# Designing a nanobody against a Nocardia DUF4254 domain-containing protein

Target, a DUF4254 domain-containing protein from Nocardia: MVGGQLLWYARDLAILHERRLVGRGGSIDTRPATVVEIERRRGELVMAIDDWVVRNVPQHRLGATLHTETIGAVIDRLAEASVRAHHALMTLDAHDDLLHSAWHHLAELADAYDDLVRDVLAGRRRLPEW

Starting nanobody, numbered sequentially along the chain: EVQLLESGGGLVQAGDSLRLSCAASGRTFSIIVMGWFRQAPGKEREFVAAIAGFLGFTYYADSVKGRFTISRDNAKNTVYLQMNSLKPEDTAIYYCAALVNPDRLRIDDPEYYDYWGQGTQVTVSS

Computed backbone of the complex, before any changes:
Amino acid sequence: MVGGQLLWYARDLAILHERRLVGRGGSIDTRPATVVEIERRRGELVMAIDDWVVRNVPQHRLGATLHTETIGAVIDRLAEASVRAHHALMTLDAHDDLLHSAWHHLAELADAYDDLVRDVLAGRRRLPEW
Amino acid sequence: EVQLLESGGGLVQAGDSLRLSCAASGRTFSIIVMGWFRQAPGKEREFVAAIAGFLGFTYYADSVKGRFTISRDNAKNTVYLQMNSLKPEDTAIYYCAALVNPDRLRIDDPEYYDYWGQGTQVTVSS
Repeated sequence: MVGGQLLWYARDLAILHERRLVGRGGSIDTRPATVVEIERRRGELVMAIDDWVVRNVPQHRLGATLHTETIGAVIDRLAEASVRAHHALMTLDAHDDLLHSAWHHLAELADAYDDLVRDVLAGRRRLPEW
Repeated sequence: EVQLLESGGGLVQAGDSLRLSCAASGRTFSIIVMGWFRQAPGKEREFVAAIAGFLGFTYYADSVKGRFTISRDNAKNTVYLQMNSLKPEDTAIYYCAALVNPDRLRIDDPEYYDYWGQGTQVTVSS
């Protein structure tokens, strides 16, 4: 379930992933200080997502299966996959295997995220608290 | 199998706004891209806007950029096209389309879209 505040955090993560991707293959500044700032900002956004989840998603039953990543980490992966799929769409031929692979990967991650959220809201899964 | 139903078309004056809706049903989980195309009399169907993927990246034809906004409501499996500052040259039948095949993926080409709605007329008078 991605809506409201979480969607805004995810889109901010996507902006950072776009800056990293363009910097690698484009004319944009790739200095180490820029990369460090991007990574610091990503970490802040992941923490903001996890803080939001703690405040807004009830922790569930004893015995729920532990998922190994936080929602913030999962959404960061989805944001990166989304950016790579978008970039592939804008730069590759419609029949290119790399384009197909990027969109299949994104679809898999999105489906897994939906399943995770469903399980967490149903109390079948619990998220790590570190 | 996906079914698409457009609504919201009509007659408006230049400068007005109009919001189109496209409700998707059936195997909606397979949809990768939802797009809007339009066809004016005597012209080929042309790309207007699309929304794609988990984050809903949006894509626009140059002729509508800044005036039209595509959005979606995943809970309703519905995509919207907000059309502002309408001009007589925006007059066309507007079609909603869905792309479900990641092996043939090109946002702005109607040949790559697998399912189509029946269209809704938008007429902009001066």

Every structure and outcome here is a computational prediction, not a measurement.

## 1. Y59F

In predicted binding, is Y59F an improvement or a regression over the starting design, our first reference?

Result: A large regression. Binder Tyr59, in CDR2, hydrogen-bonds to target His86 and rests against His86, Leu89 and Met90. Phenylalanine keeps the ring but drops the hydroxyl, and the mutant has no reliable docked position. That hydrogen bond probably helps anchor the loop.

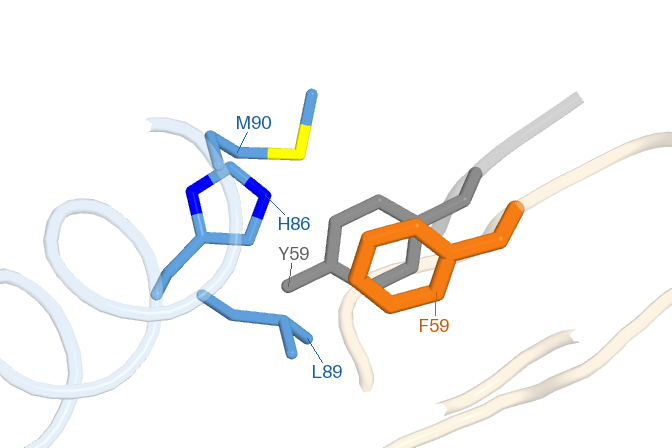
Y59F beside target His86, Leu89 and Met90, with the old side chain gray, the new one orange and target residues blue. The close-ups each come from a single predicted structure, whose polar contacts are dashed; only those that persist from model to model count as bonds in the text.

## 2. F29Y and L105A

Are F29Y and L105A together likely to make the binder stickier?

Result: No, likely far less sticky. Binder Phe29, in CDR1, has no consistent contact with the target, while Leu105, in CDR3, lies against target Leu89 and Trp103. The mutant's placement becomes uncertain. Lost hydrophobic contact at 105 is the natural suspect, but this pair cannot separate the two changes.

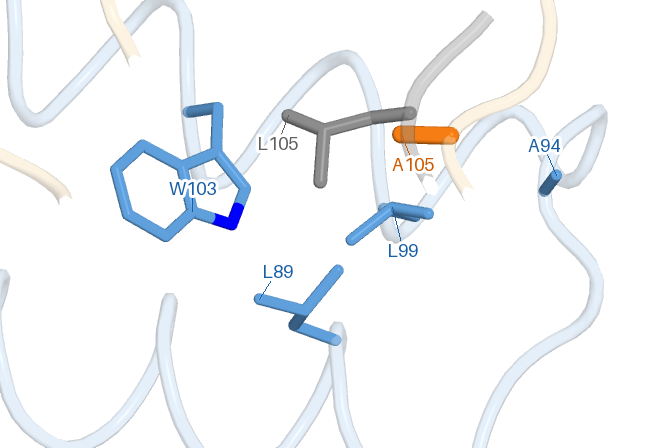
L105A, overlaid on the earlier pose, with target Leu89, Ala94, Leu99 and Trp103.

## 3. L105W

Going by the prediction, would we regret ordering L105W?

Result: Probably; modelled binding gets much worse. Tryptophan still touches target Trp103 but loses Leu89. Binder Ile32 and Pro102 pick up contact with target Ala107, without making up the loss. The broad indole seems to fit less well than leucine's branched side chain.

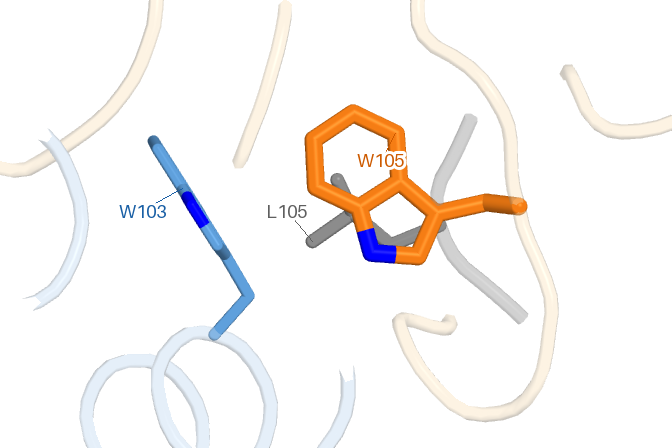
L105W near target Trp103, with the old binder overlaid on the new pose.

## 4. A52L and Y112K

What is the likely effect of A52L with Y112K?

Result: Likely a large loss in binding. Binder Ala52, in CDR2, touches target Trp103, and Tyr112, in CDR3, touches target Ala94. One change adds branched bulk, the other trades a ring for a charge, and no dependable complex emerges. Either or both could be responsible.

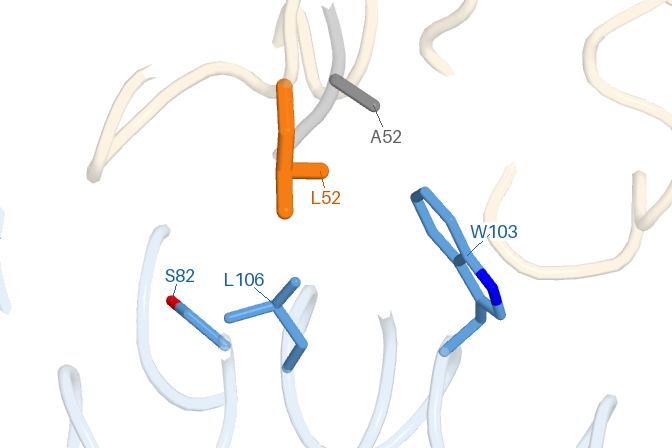
A52L with target Ser82, Trp103 and Leu106.

## 5. L105A

Is L105A alone predicted to bind the target worse?

Result: Yes, far worse. A methyl group presumably cannot span target Leu89 and Trp103 as leucine does, and the binder finds no settled position. This change is enough to account for the loss in mutant 2, leaving the effect of F29Y unknown.

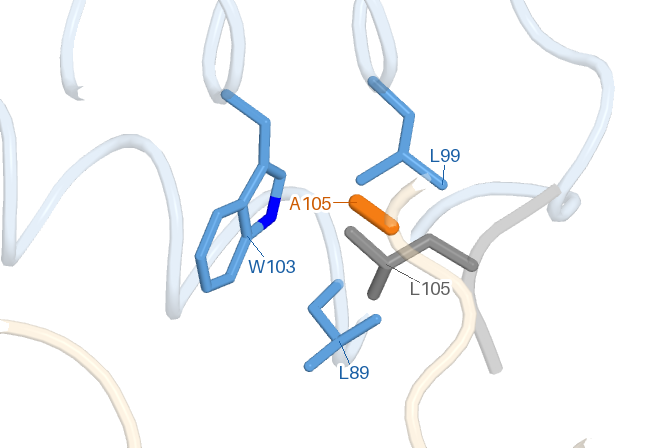
L105A with target Leu89, Leu99 and Trp103.

## 6. L105Y

Does L105Y make this a weaker binder in the model?

Result: Yes, much weaker. Tyrosine brings a flat ring and a hydroxyl to the site by target Leu89 and Trp103, and docking is again uncertain. With alanine, tryptophan and tyrosine all losing, leucine's size and shape appear to matter.

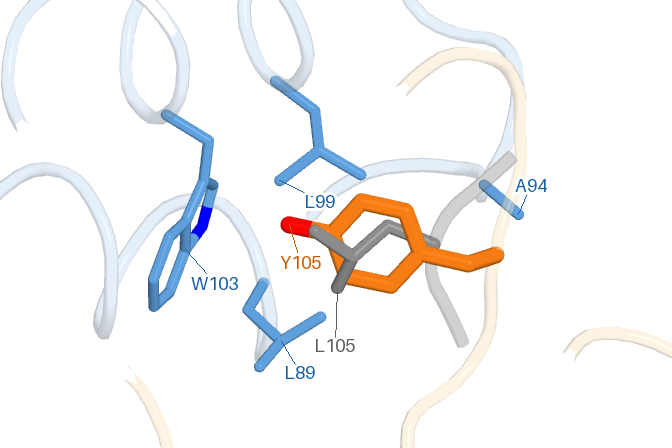
L105Y, overlaid on the earlier pose, with target Leu89, Ala94, Leu99 and Trp103.

## 7. F54K and Y59F

Is F54K with Y59F a predicted improvement or a regression in binding?

Result: A large regression. Binder Phe54, in CDR2, sits against target Val2, Leu78 and Tyr113, an oily patch that should suit a charge poorly. The mutant has no trustworthy placement, but Y59F does that by itself, so we cannot judge the lysine separately.

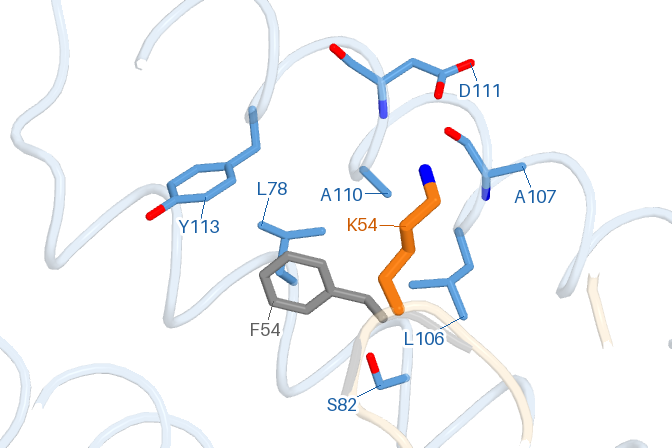
F54K, overlaid on the earlier pose, with target Leu78, Ser82, Leu106, Ala107, Ala110, Asp111 and Tyr113.

## 8. F54H

Is F54H likely to make the binder stickier?

Result: No, likely far less sticky. Histidine keeps a ring where phenylalanine meets target Val2, Leu78 and Tyr113, but it is smaller and more polar, and the complex is no longer well defined. The patch seems to need hydrophobic surface, which an aromatic ring alone does not guarantee.

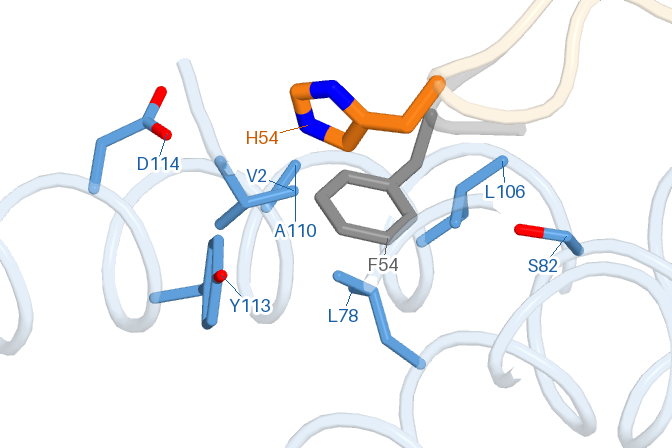
F54H with target Val2, Leu78, Ser82, Leu106, Ala110, Tyr113 and Asp114.

## 9. D103F

Would the prediction make us regret ordering D103F?

Result: Probably; modelled binding falls sharply. Binder Asp103, in CDR3, makes a backbone hydrogen bond with target His100, and the mutant has no convincing docked position. A backbone bond need not depend on the side chain, so the contacts leave this unexplained. Perhaps a bulky hydrophobic ring disturbs the loop.

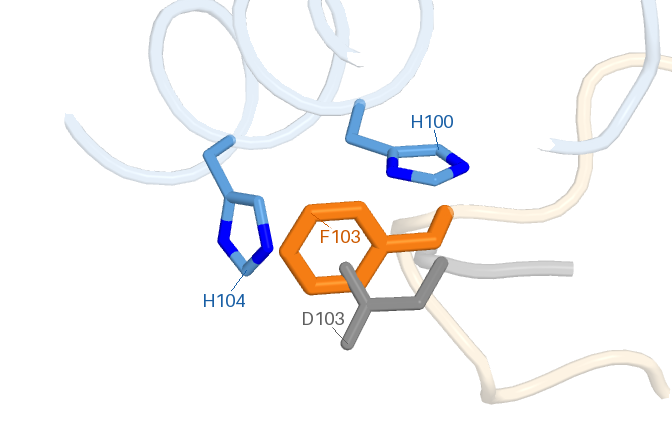
D103F, overlaid on the earlier pose, with target His100 and His104.

## 10. R104W

What is R104W likely to do?

Result: Likely a loss in binding. Binder Arg104, in CDR3, only grazes target His100, whereas tryptophan settles against target His95. The new contact does not explain the decline, though giving up a flexible, charged side chain may cost more than the ring gains.

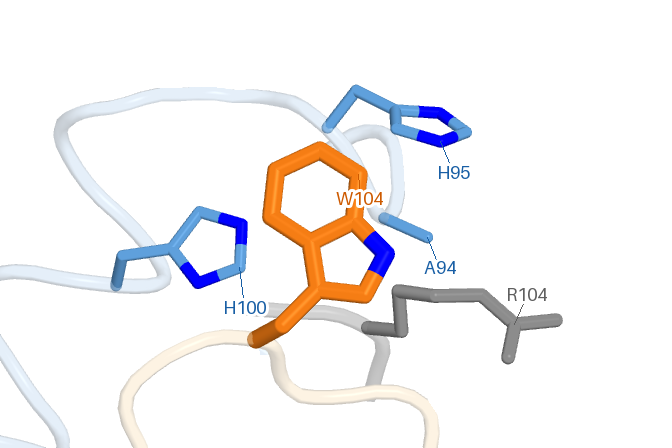
R104W with target Ala94, His95 and His100.

## 11. P102E and D103K

Is the mutant with P102E and D103K expected to bind worse?

Result: No, better, and it becomes the reference. Binder Pro102, in CDR3, leans on target Trp103 and His104. Glu102 instead lies against His100 and His104, with a backbone hydrogen bond to the former and a hydrogen bond to the latter. Lys103 rests on His100 without aspartate's backbone bond, and binder Leu105 trades target Leu89 for Leu99.

Glutamate offers a backbone NH and a carboxylate that proline lacks, plausibly suiting these histidines. Still, neither change is tested alone, so the credit belongs to the pair.

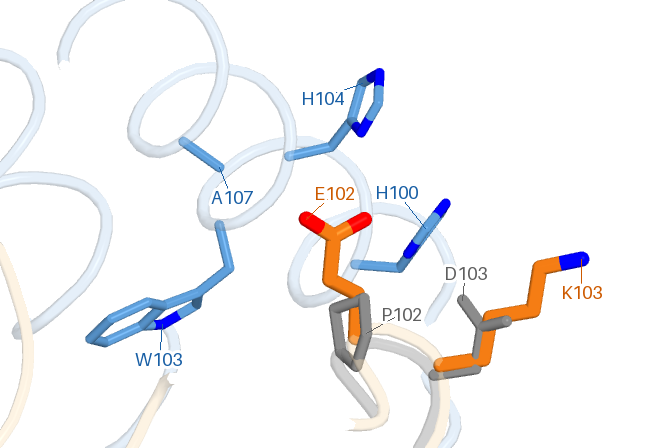
P102E and D103K with target His100, Trp103, His104 and Ala107.

## 12. A52E

Does A52E weaken predicted binding?

Result: No, it strengthens it, and the change is carried forward. In the reference, binder Ala52 only brushes target Trp103. Glutamate reaches Trp103 and Leu106 and hydrogen-bonds to Ser82, so a longer side chain can fit here.

The whole binder also shifts. Its CDR1 Arg27 gains salt bridges to target Asp111 and Asp114, while Phe54 leaves target Tyr113, Phe57 leaves target Ser82, and Glu102 loses its backbone bond to target His100. The gain may owe as much to this repositioning as to the new hydrogen bond.

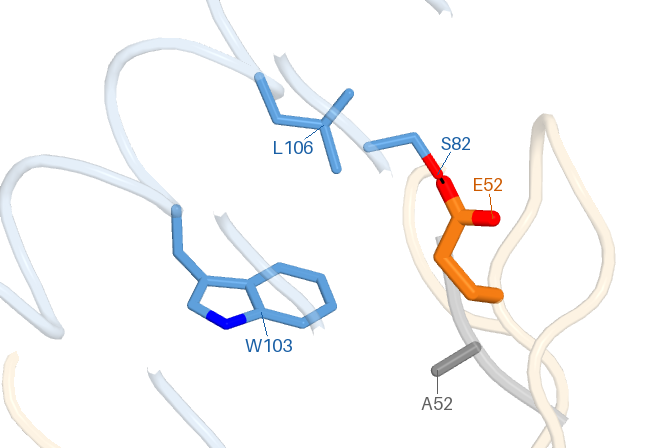
A52E with target Ser82, Trp103 and Leu106.

## 13. L55M

For predicted binding, is L55M an improvement or a regression over the reference?

Result: A regression. Binder Leu55, in CDR2, nestles against target Ala10, Ala14 and Ser82. Methionine keeps these and also reaches Arg11 and Ala79, so touching more residues is no guarantee of a gain. Its flexible chain may fit less snugly than leucine's compact branch.

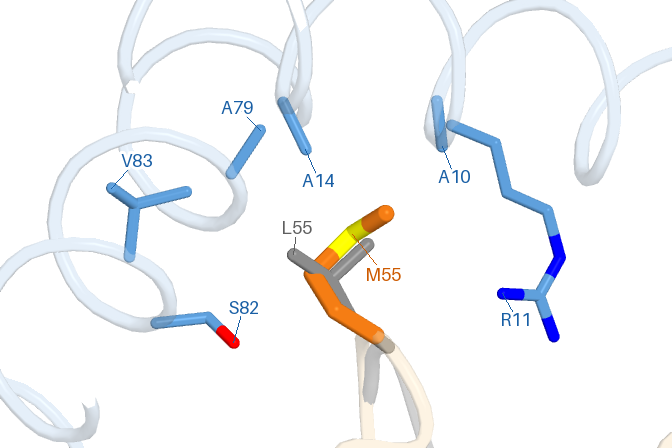
L55M with target Ala10, Arg11, Ala14, Ala79, Ser82 and Val83.

## 14. F29L

Is F29L likely to make the binder stickier?

Result: Yes, likely stickier, and this mutant becomes the reference. Binder Phe29, initially without a steady partner, by now touches target Met1, Tyr113 and Asp114, with a backbone hydrogen bond to Asp114. Leucine keeps all of this and adds Val117, although binder Ser30 loses a hydrogen bond to target Asp111. A branched side chain may match this surface better than a flat ring.

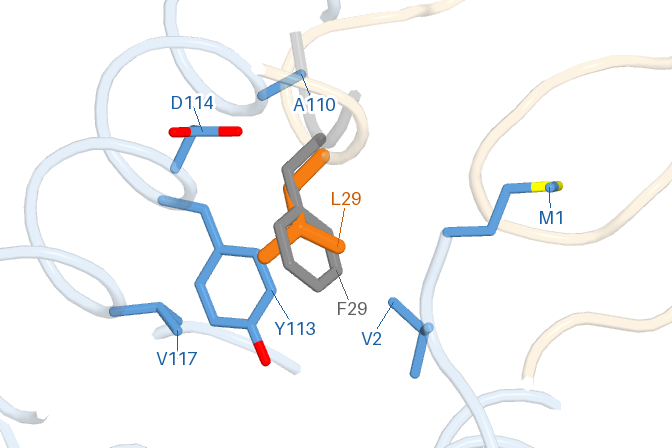
F29L with target Met1, Val2, Ala110, Tyr113, Asp114 and Val117.

## 15. F57N

On predicted binding, is F57N an order we would regret?

Result: Probably; modelled binding gets far worse. Binder Phe57, in CDR2, covers target Val83 and His86. With the smaller, polar asparagine, the model cannot place the binder reliably, which suggests that the ring's broad nonpolar face helps hold it there.

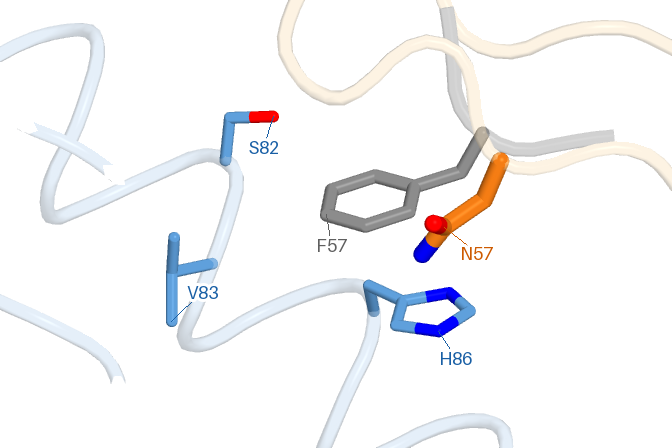
F57N, overlaid on the earlier pose, with target Ser82, Val83 and His86.

## 16. G53L

What is the likely effect of G53L?

Result: Likely a large loss in binding. Binder Gly53, in CDR2, has no regular target contact, yet leucine leaves the docking unresolved. No lost contact explains this. Glycine may permit a tight fit or backbone bend that positions its neighbors, Glu52 and Phe54.

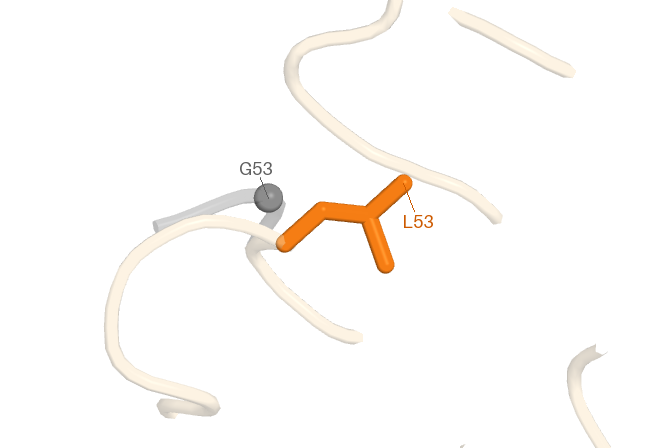
G53L, with no target residue close enough to be drawn.

## What this target wants from a binder

The best design is mutant 14, carrying F29L, A52E, P102E and D103K. It has a confidently modelled interface and is predicted to bind far better than the start.

Final sequence: EVQLLESGGGLVQAGDSLRLSCAASGRTLSIIVMGWFRQAPGKEREFVAAIEGFLGFTYYADSVKGRFTISRDNAKNTVYLQMNSLKPEDTAIYYCAALVNEKRLRIDDPEYYDYWGQGTQVTVSS

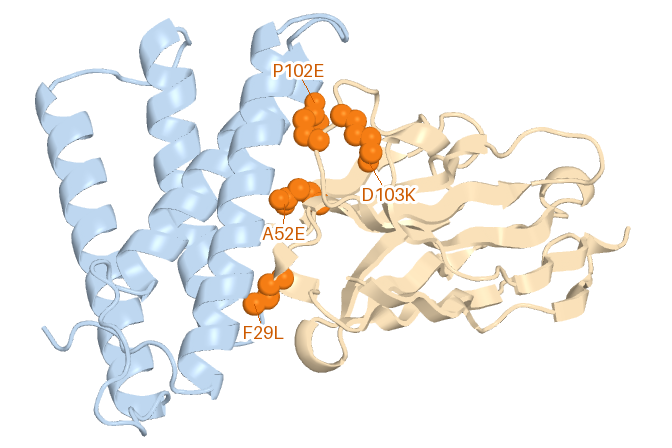
The final complex, with the target pale blue, the binder pale orange and side chains that differ from the start as orange spheres.

In CDR2, the predictions favor hydrophobic side chains against the target's helices: Phe54 at target Val2, Ala10, Leu78 and Ala79, Leu55 at Ala10, Ala14 and Ser82, and Phe57 at Val83 and His86. Hydrogen bonds flank them, from binder Glu52 to target Ser82 and from binder Tyr59 to target His86.

In CDR1, they favor leucine at 29, against target Met1, Tyr113 and Val117. Binder Arg27 pairs with target Asp111, Asp114 and Asp115, and binder Ile32 and Val33 touch target Trp103, though none of those three binder positions is varied here.

In CDR3, they favor Glu102 and Lys103 as a pair near target His100 and His104, and Arg104, which ends up in a salt bridge with target Asp97. Leucine is preferred at 105, although it is tested only in the starting design and is not a prominent final contact.

The predictions argue against removing the Tyr59 hydroxyl, putting polar residues at 54 or 57, using methionine at 55, replacing Gly53 with something bulky, shrinking Leu105, or placing large aromatic side chains at binder positions 103 to 105.